Engineer: How does the starting design sit? It is a 68-residue minibinder against a DUF5622 domain-containing protein from Desulfurococcaceae.

Target: MGLKHGKYVYVDRLDGSYVKVRVLNIRFHKKTEEKIDVTNPTRYIVTGTVVSKPPARAIVISIEALPEEVRNLVRSV

Starting design: SEDDDIEELIELAQQVFDRLIKAKNPSIRRILRNTLYHLIEELKENTDDEEILEELEEILAKVKKEEQ

The two are predicted to dock like this:
Amino acid sequence: MGLKHGKYVYVDRLDGSYVKVRVLNIRFHKKTEEKIDVTNPTRYIVTGTVVSKPPARAIVISIEALPEEVRNLVRSV
Amino acid sequence: SEDDDIEELIELAQQVFDRLIKAKNPSIRRILRNTLYHLIEELKENTDDEEILEELEEILAKVKKEEQ
Repeated sequence: MGLKHGKYVYVDRLDGSYVKVRVLNIRFHKKTEEKIDVTNPTRYIVTGTVVSKPPARAIVISIEALPEEVRNLVRSV
Repeated sequence: SEDDDIEELIELAQQVFDRLIKAKNPSIRRILRNTLYHLIEELKENTDDEEILEELEEILAKVKKEEQ
């Protein structure tokens, strides 16, 4: 059940390109209060898909909102 | 469906592994490796299919060899 909470977003690289990223909404054994740790680099699966225009209604986030290690990975595609 | 999501995440794990073996930057390799460990552990907890579990263990074994 936790795996189906993952979402795709498009990361704006601020150069006219966007990278498709799967964001895992993983819940550990801490069930009393669910907190999404956006600083954890392992919740981001950077794909090799790069587009110049995200799909309509896509969730778009800025590369600047990502942890540094994820930013480097997004830049490398 | 949930079965489709699991198969999709297995495909993503394979893609991440393929990128790991090609990556030269140590920081990139570390992120890809840690992402794979995390994803595979979650997948193992969400399936009872022995063929899928065996595939996940094979990926894990390959990742451990890449650490050398």

Analyst: Every structure and binding outcome here is a prediction from a modeled interface, with nothing measured. The binder presents two helices. On the first, Glu8 pairs with the target's Tyr8 and Arg22, Leu12 rests against Arg22 and Ile45, and Arg19 reaches the Val46 backbone. On the second, Ile28, Ile31 and Leu32 meet the target helix bearing Glu69 and Leu73, while His38 and Leu39 meet the target's Thr42 and Ile45, respectively.

Engineer: What does H38F do?

Analyst: It ranks about the same, so the start remains the working design. His38 hydrogen-bonds to the target's Thr42 and touches Ile26. Phenylalanine cannot make that bond, but lies against Leu24 and Thr42, which may compensate.

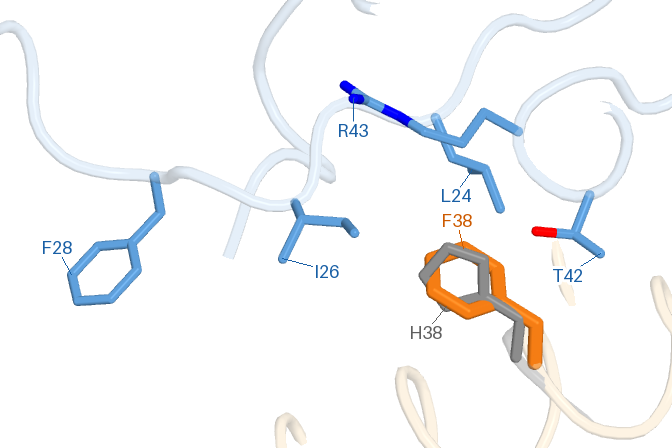
H38F near target Leu24, Ile26 and Thr42, with the old side chain gray, the new one orange and target residues blue. In every panel, a dashed line is a polar contact in that particular model; the text counts only contacts that most of the models share.

Engineer: And I31R, on the same helix?

Analyst: That is a predicted loss. Ile31 leans on the target's Glu69. Arginine might seem a natural partner for that acid, but the variant cannot be placed reliably, suggesting that nonpolar packing matters more here.

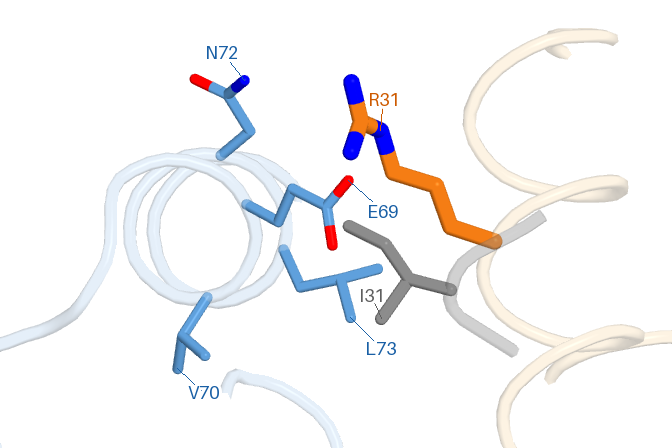
I31R with target Glu69, Asn72 and Leu73.

Engineer: How does L9F fare on the first helix?

Analyst: It ranks worse. Leu9 touches the target's Leu3, and with phenylalanine the binding geometry becomes uncertain. The rigid ring may fit poorly.

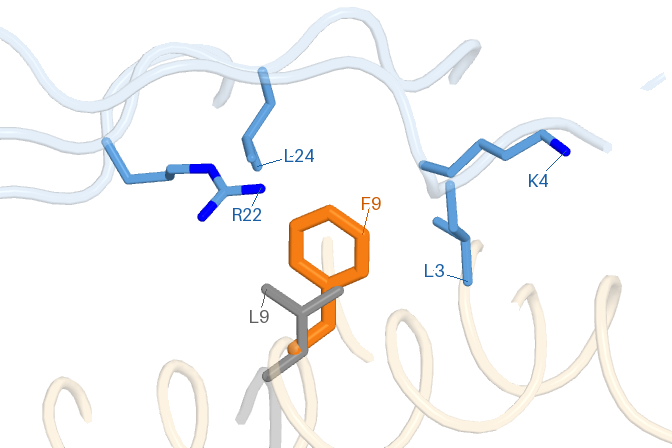
L9F with target Leu3, Lys4 and Arg22.

Engineer: What about L43Y?

Analyst: A large predicted loss. Leu43 also meets the target's Leu3, and the tyrosine variant finds no dependable placement. Its bulk or its hydroxyl may disturb this nonpolar contact.

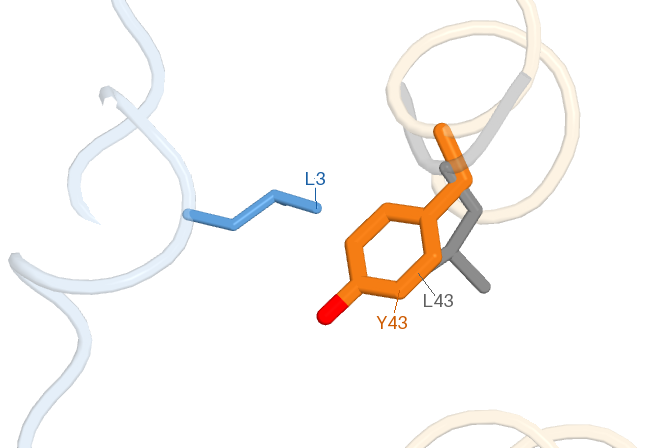
L43Y laid onto the earlier design's pose, beside target Leu3.

Engineer: What happens with V16N?

Analyst: It brings a large predicted gain and becomes the working design. Val16 only grazes the target's Ile45, and asparagine grazes Ile45 and Val46, which explains little. Elsewhere, the binder's Leu9 gains contact with the target's Arg22, and Ile31 with Leu73, so the helices may seat better.

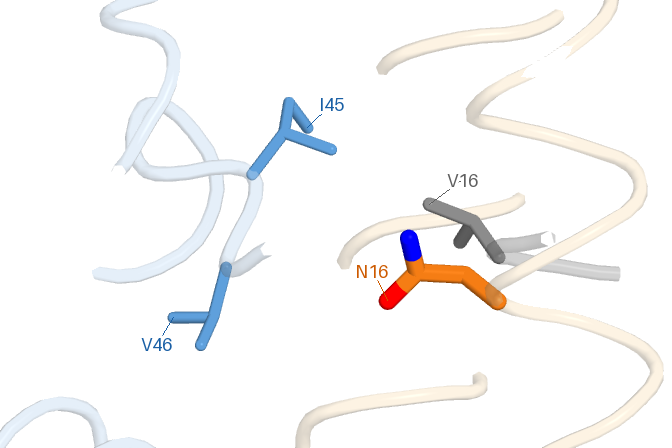
V16N with target Ile45 and Val46.

Engineer: On that background, how does I31V rank?

Analyst: Worse. Ile31 now spans the target's Pro41, Glu69 and Leu73, while the shorter valine keeps only Glu69. The binder's His38 also loses its hydrogen bonding to Thr42. Together with the arginine result, this suggests a need for a nonpolar side chain with enough reach.

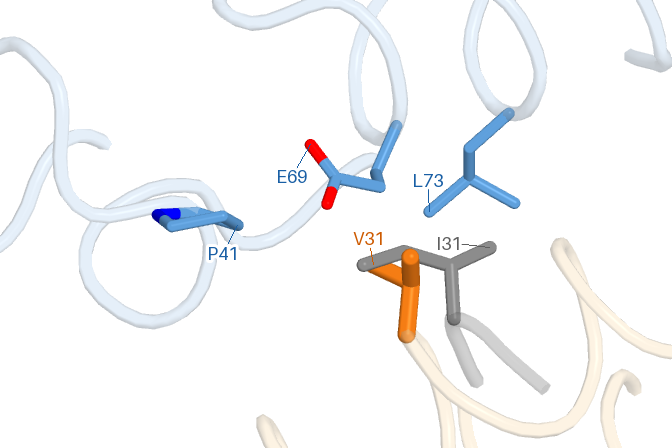
I31V with target Pro41, Glu69 and Leu73.

Engineer: And I28W?

Analyst: It is predicted to be very damaging. Ile28 sits against the target's Asn72 and Leu73, whereas tryptophan meets Leu73 and Ser76. The large ring may be awkward there, though that shift hardly explains so big a drop.

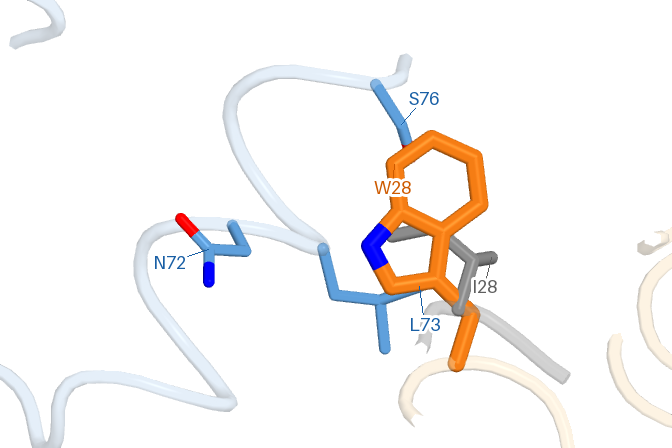
I28W with target Asn72, Leu73 and Ser76.

Engineer: Where does N34S land?

Analyst: It ranks worse. Either residue only brushes the target's Thr42. The binder's Thr35 gains contact with Ile45, but His38 stops hydrogen-bonding to Thr42, so the cost may be indirect.

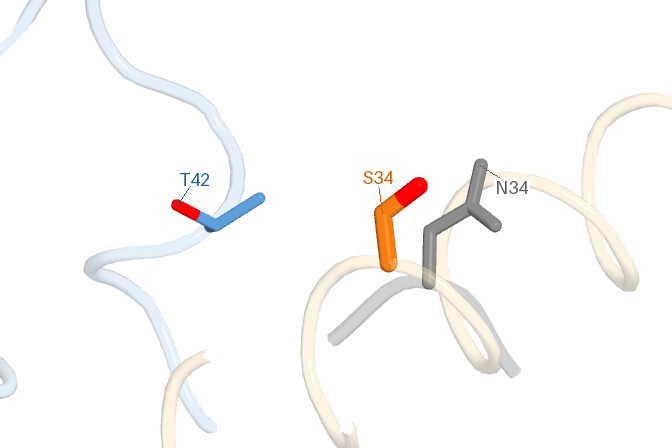
N34S beside target Thr42.

Engineer: What about E2L, near the binder's N-terminus?

Analyst: It is predicted to be tolerated, without displacing the working design. Glu2 forms a salt bridge with the target's Lys4 in the starting model, but has no lasting contact by now, and neither does leucine. The binder's Arg19 slips off Thr47 at no evident cost.

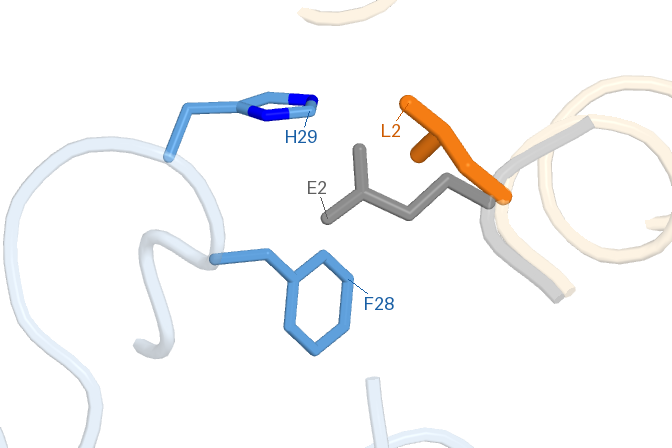
E2L with target Phe28 and His29.

Engineer: How does L39I compare?

Analyst: It ranks far worse. Both isomers touch the target's Ile45, while the binder's Thr35 gains Ile45 and Arg19 loses Thr47. Those changes don't account for the size of the loss. Isoleucine branches closer to the backbone, which may suit this spot poorly.

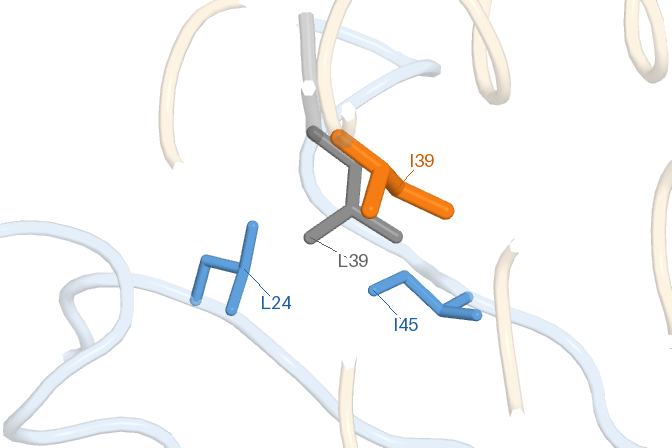
L39I with target Leu24 and Ile45.

Engineer: And the binder swap E42I?

Analyst: The ranking holds about level, so it isn't kept. Glu42 skims the target's Asn25, while isoleucine reaches Leu3, Ile26 and Phe28. Added hydrophobic contact does not necessarily improve a prediction.

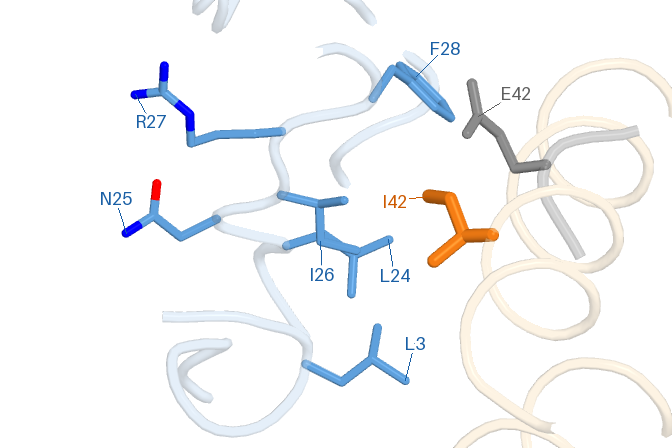
E42I with target Leu3, Asn25, Ile26 and Phe28.

Engineer: What does the charge reversal E8R do?

Analyst: The predicted loss is large. Glu8 lies against the target's Tyr8, hydrogen-bonds to it and forms a salt bridge with Arg22. The variant has no trustworthy placement, plausibly because it puts like charges together.

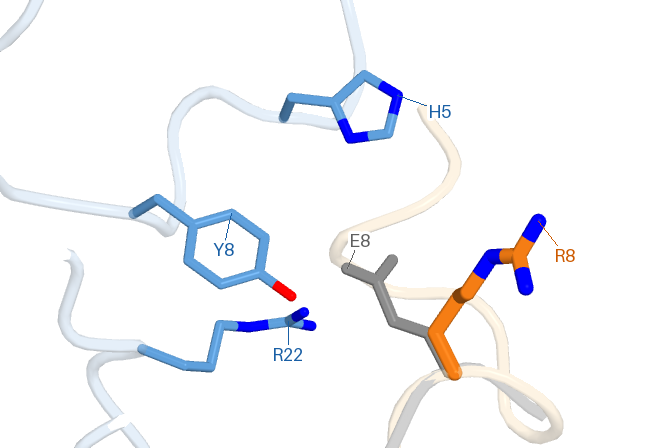
E8R laid onto the earlier design's pose, with target Tyr8 and Arg22.

Engineer: And L12V, a turn along?

Analyst: That ranks far worse. Leu12 nestles among the target's Arg22, Ile45 and Thr47. With valine the pose is uncertain, probably because the shorter side chain cannot fill that space.

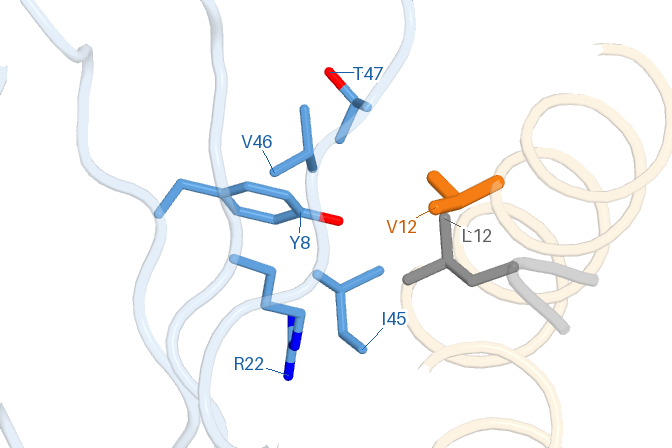
L12V with target Arg22, Ile45 and Thr47.

Engineer: What comes of R19A?

Analyst: A predicted loss. Arg19 hydrogen-bonds to the target's Val46 backbone and rests on Thr47, while alanine keeps no consistent contact.

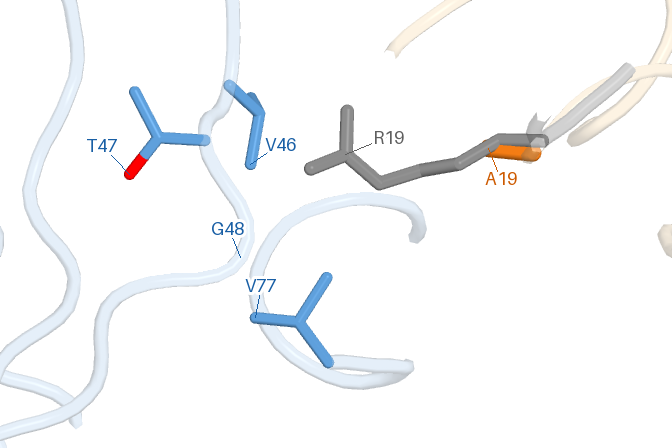
R19A with target Val46 and Thr47.

Engineer: How about E2M?

Analyst: The prediction is essentially unchanged, and the working design stays. Methionine reaches the target's Lys4, where glutamate has no stable contact, yet this position seems to contribute little.

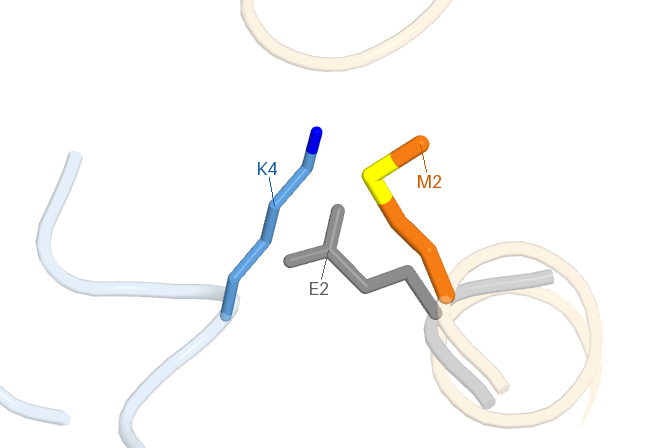
E2M beside target Lys4, with the old binder laid onto the new pose.

Engineer: And R19L?

Analyst: It is predicted to be tolerated, though it isn't adopted. Leucine gives up the backbone hydrogen bond and the contact with the target's Thr47, and only brushes Val46. Since alanine ranks worse, side-chain bulk may matter more than the bond or the charge.

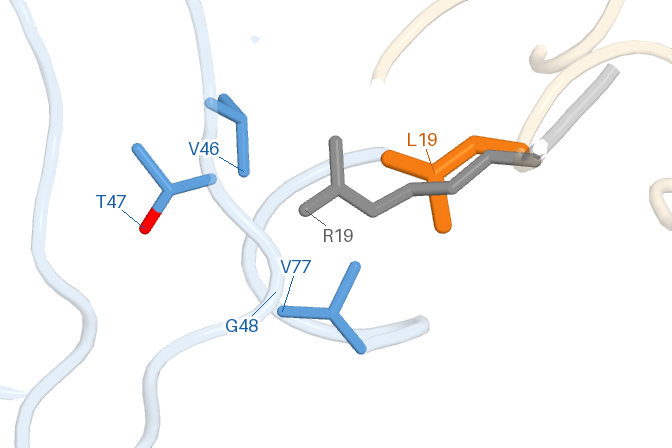
R19L with target Val46 and Thr47.

Engineer: What does T35I do?

Analyst: It is predicted to be advantageous and joins V16N in the working design. Thr35 lightly touches the target's Pro41, Thr42, Tyr44 and Ile45, while isoleucine settles against Thr42, perhaps filling the gap better. The binder's Arg19 trades its hydrogen bond and Thr47 contact for packing against Val46, and Ile28 leaves Asn72.

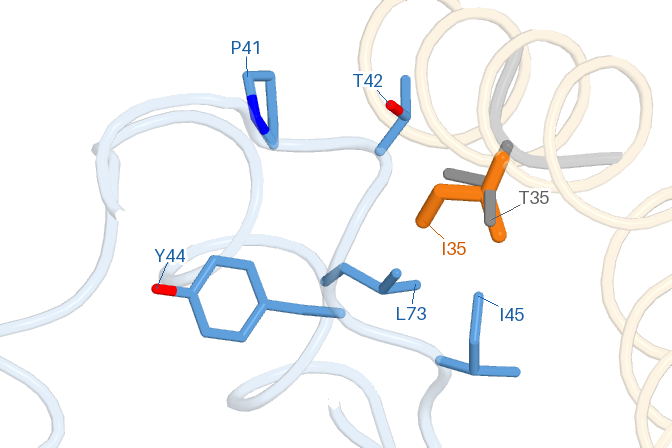
T35I with target Pro41, Thr42, Tyr44 and Ile45.

Engineer: And E42R on that design?

Analyst: It ranks worse. Arginine turns a glancing contact with the target's Asn25 into a hydrogen bond. The binder's Arg19 reverts from packing against Val46 to bonding with its backbone, and Ile28 picks up Asn72 and Leu73. These contacts leave the loss unexplained.

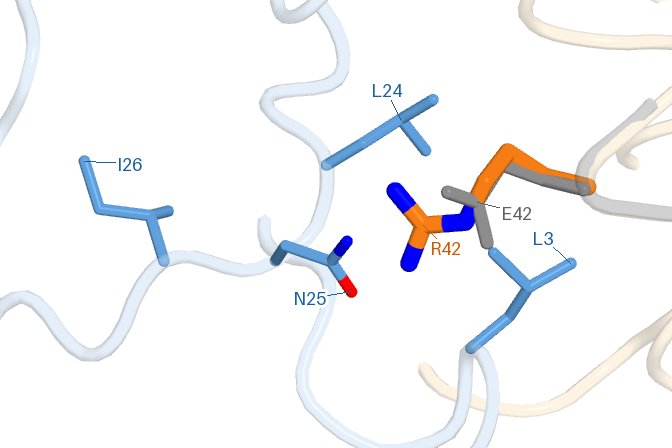
E42R with target Leu24, Asn25 and Ile26.

Engineer: Which design comes out best overall?

Analyst: V16N+T35I, which ranks far better than the start and has a confidently predicted interface. In this model, the binder's Asn16 hydrogen-bonds to the target's Val46 backbone, and Asp5 joins Glu8 in pairing with Arg22.

Final design: SEDDDIEELIELAQQNFDRLIKAKNPSIRRILRNILYHLIEELKENTDDEEILEELEEILAKVKKEEQ

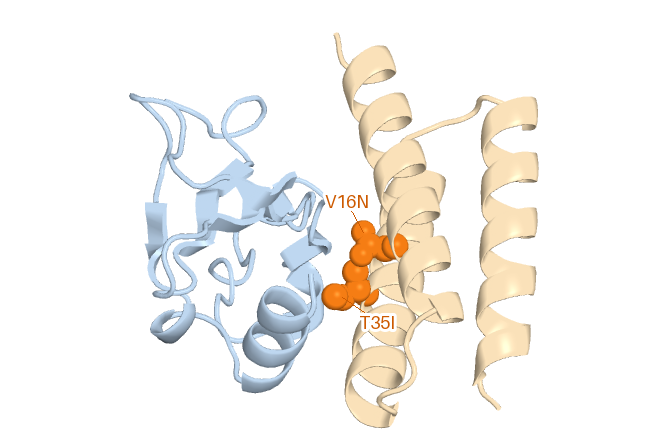
The final complex, with the target pale blue, the binder pale orange and the side chains changed by V16N+T35I as orange spheres.

Engineer: So what does this target want from a binder?

Analyst: On the binder's first helix, the predictions favor an acid at 8 facing the target's Tyr8 and Arg22, leucines at 9 and 12 against Arg22, and asparagine at 16 by the Val46 backbone. Position 19 does better with arginine or leucine than with alanine.

On the second helix, they favor closely fitted aliphatic side chains: Ile31 against the target's Pro41, Glu69 and Leu73, Ile35 against Thr42, and Leu39 against Leu24 and Ile45. Histidine and phenylalanine both serve at 38 in the starting design, and position 2 accepts leucine or methionine.

They disfavor the aromatics tried at binder positions 9, 28 and 43, arginine at 8, 31 or 42, and shortening at 12, 31 or 34. Even conservative swaps call for care, since exchanging Leu39 for its isomer brings a large predicted loss.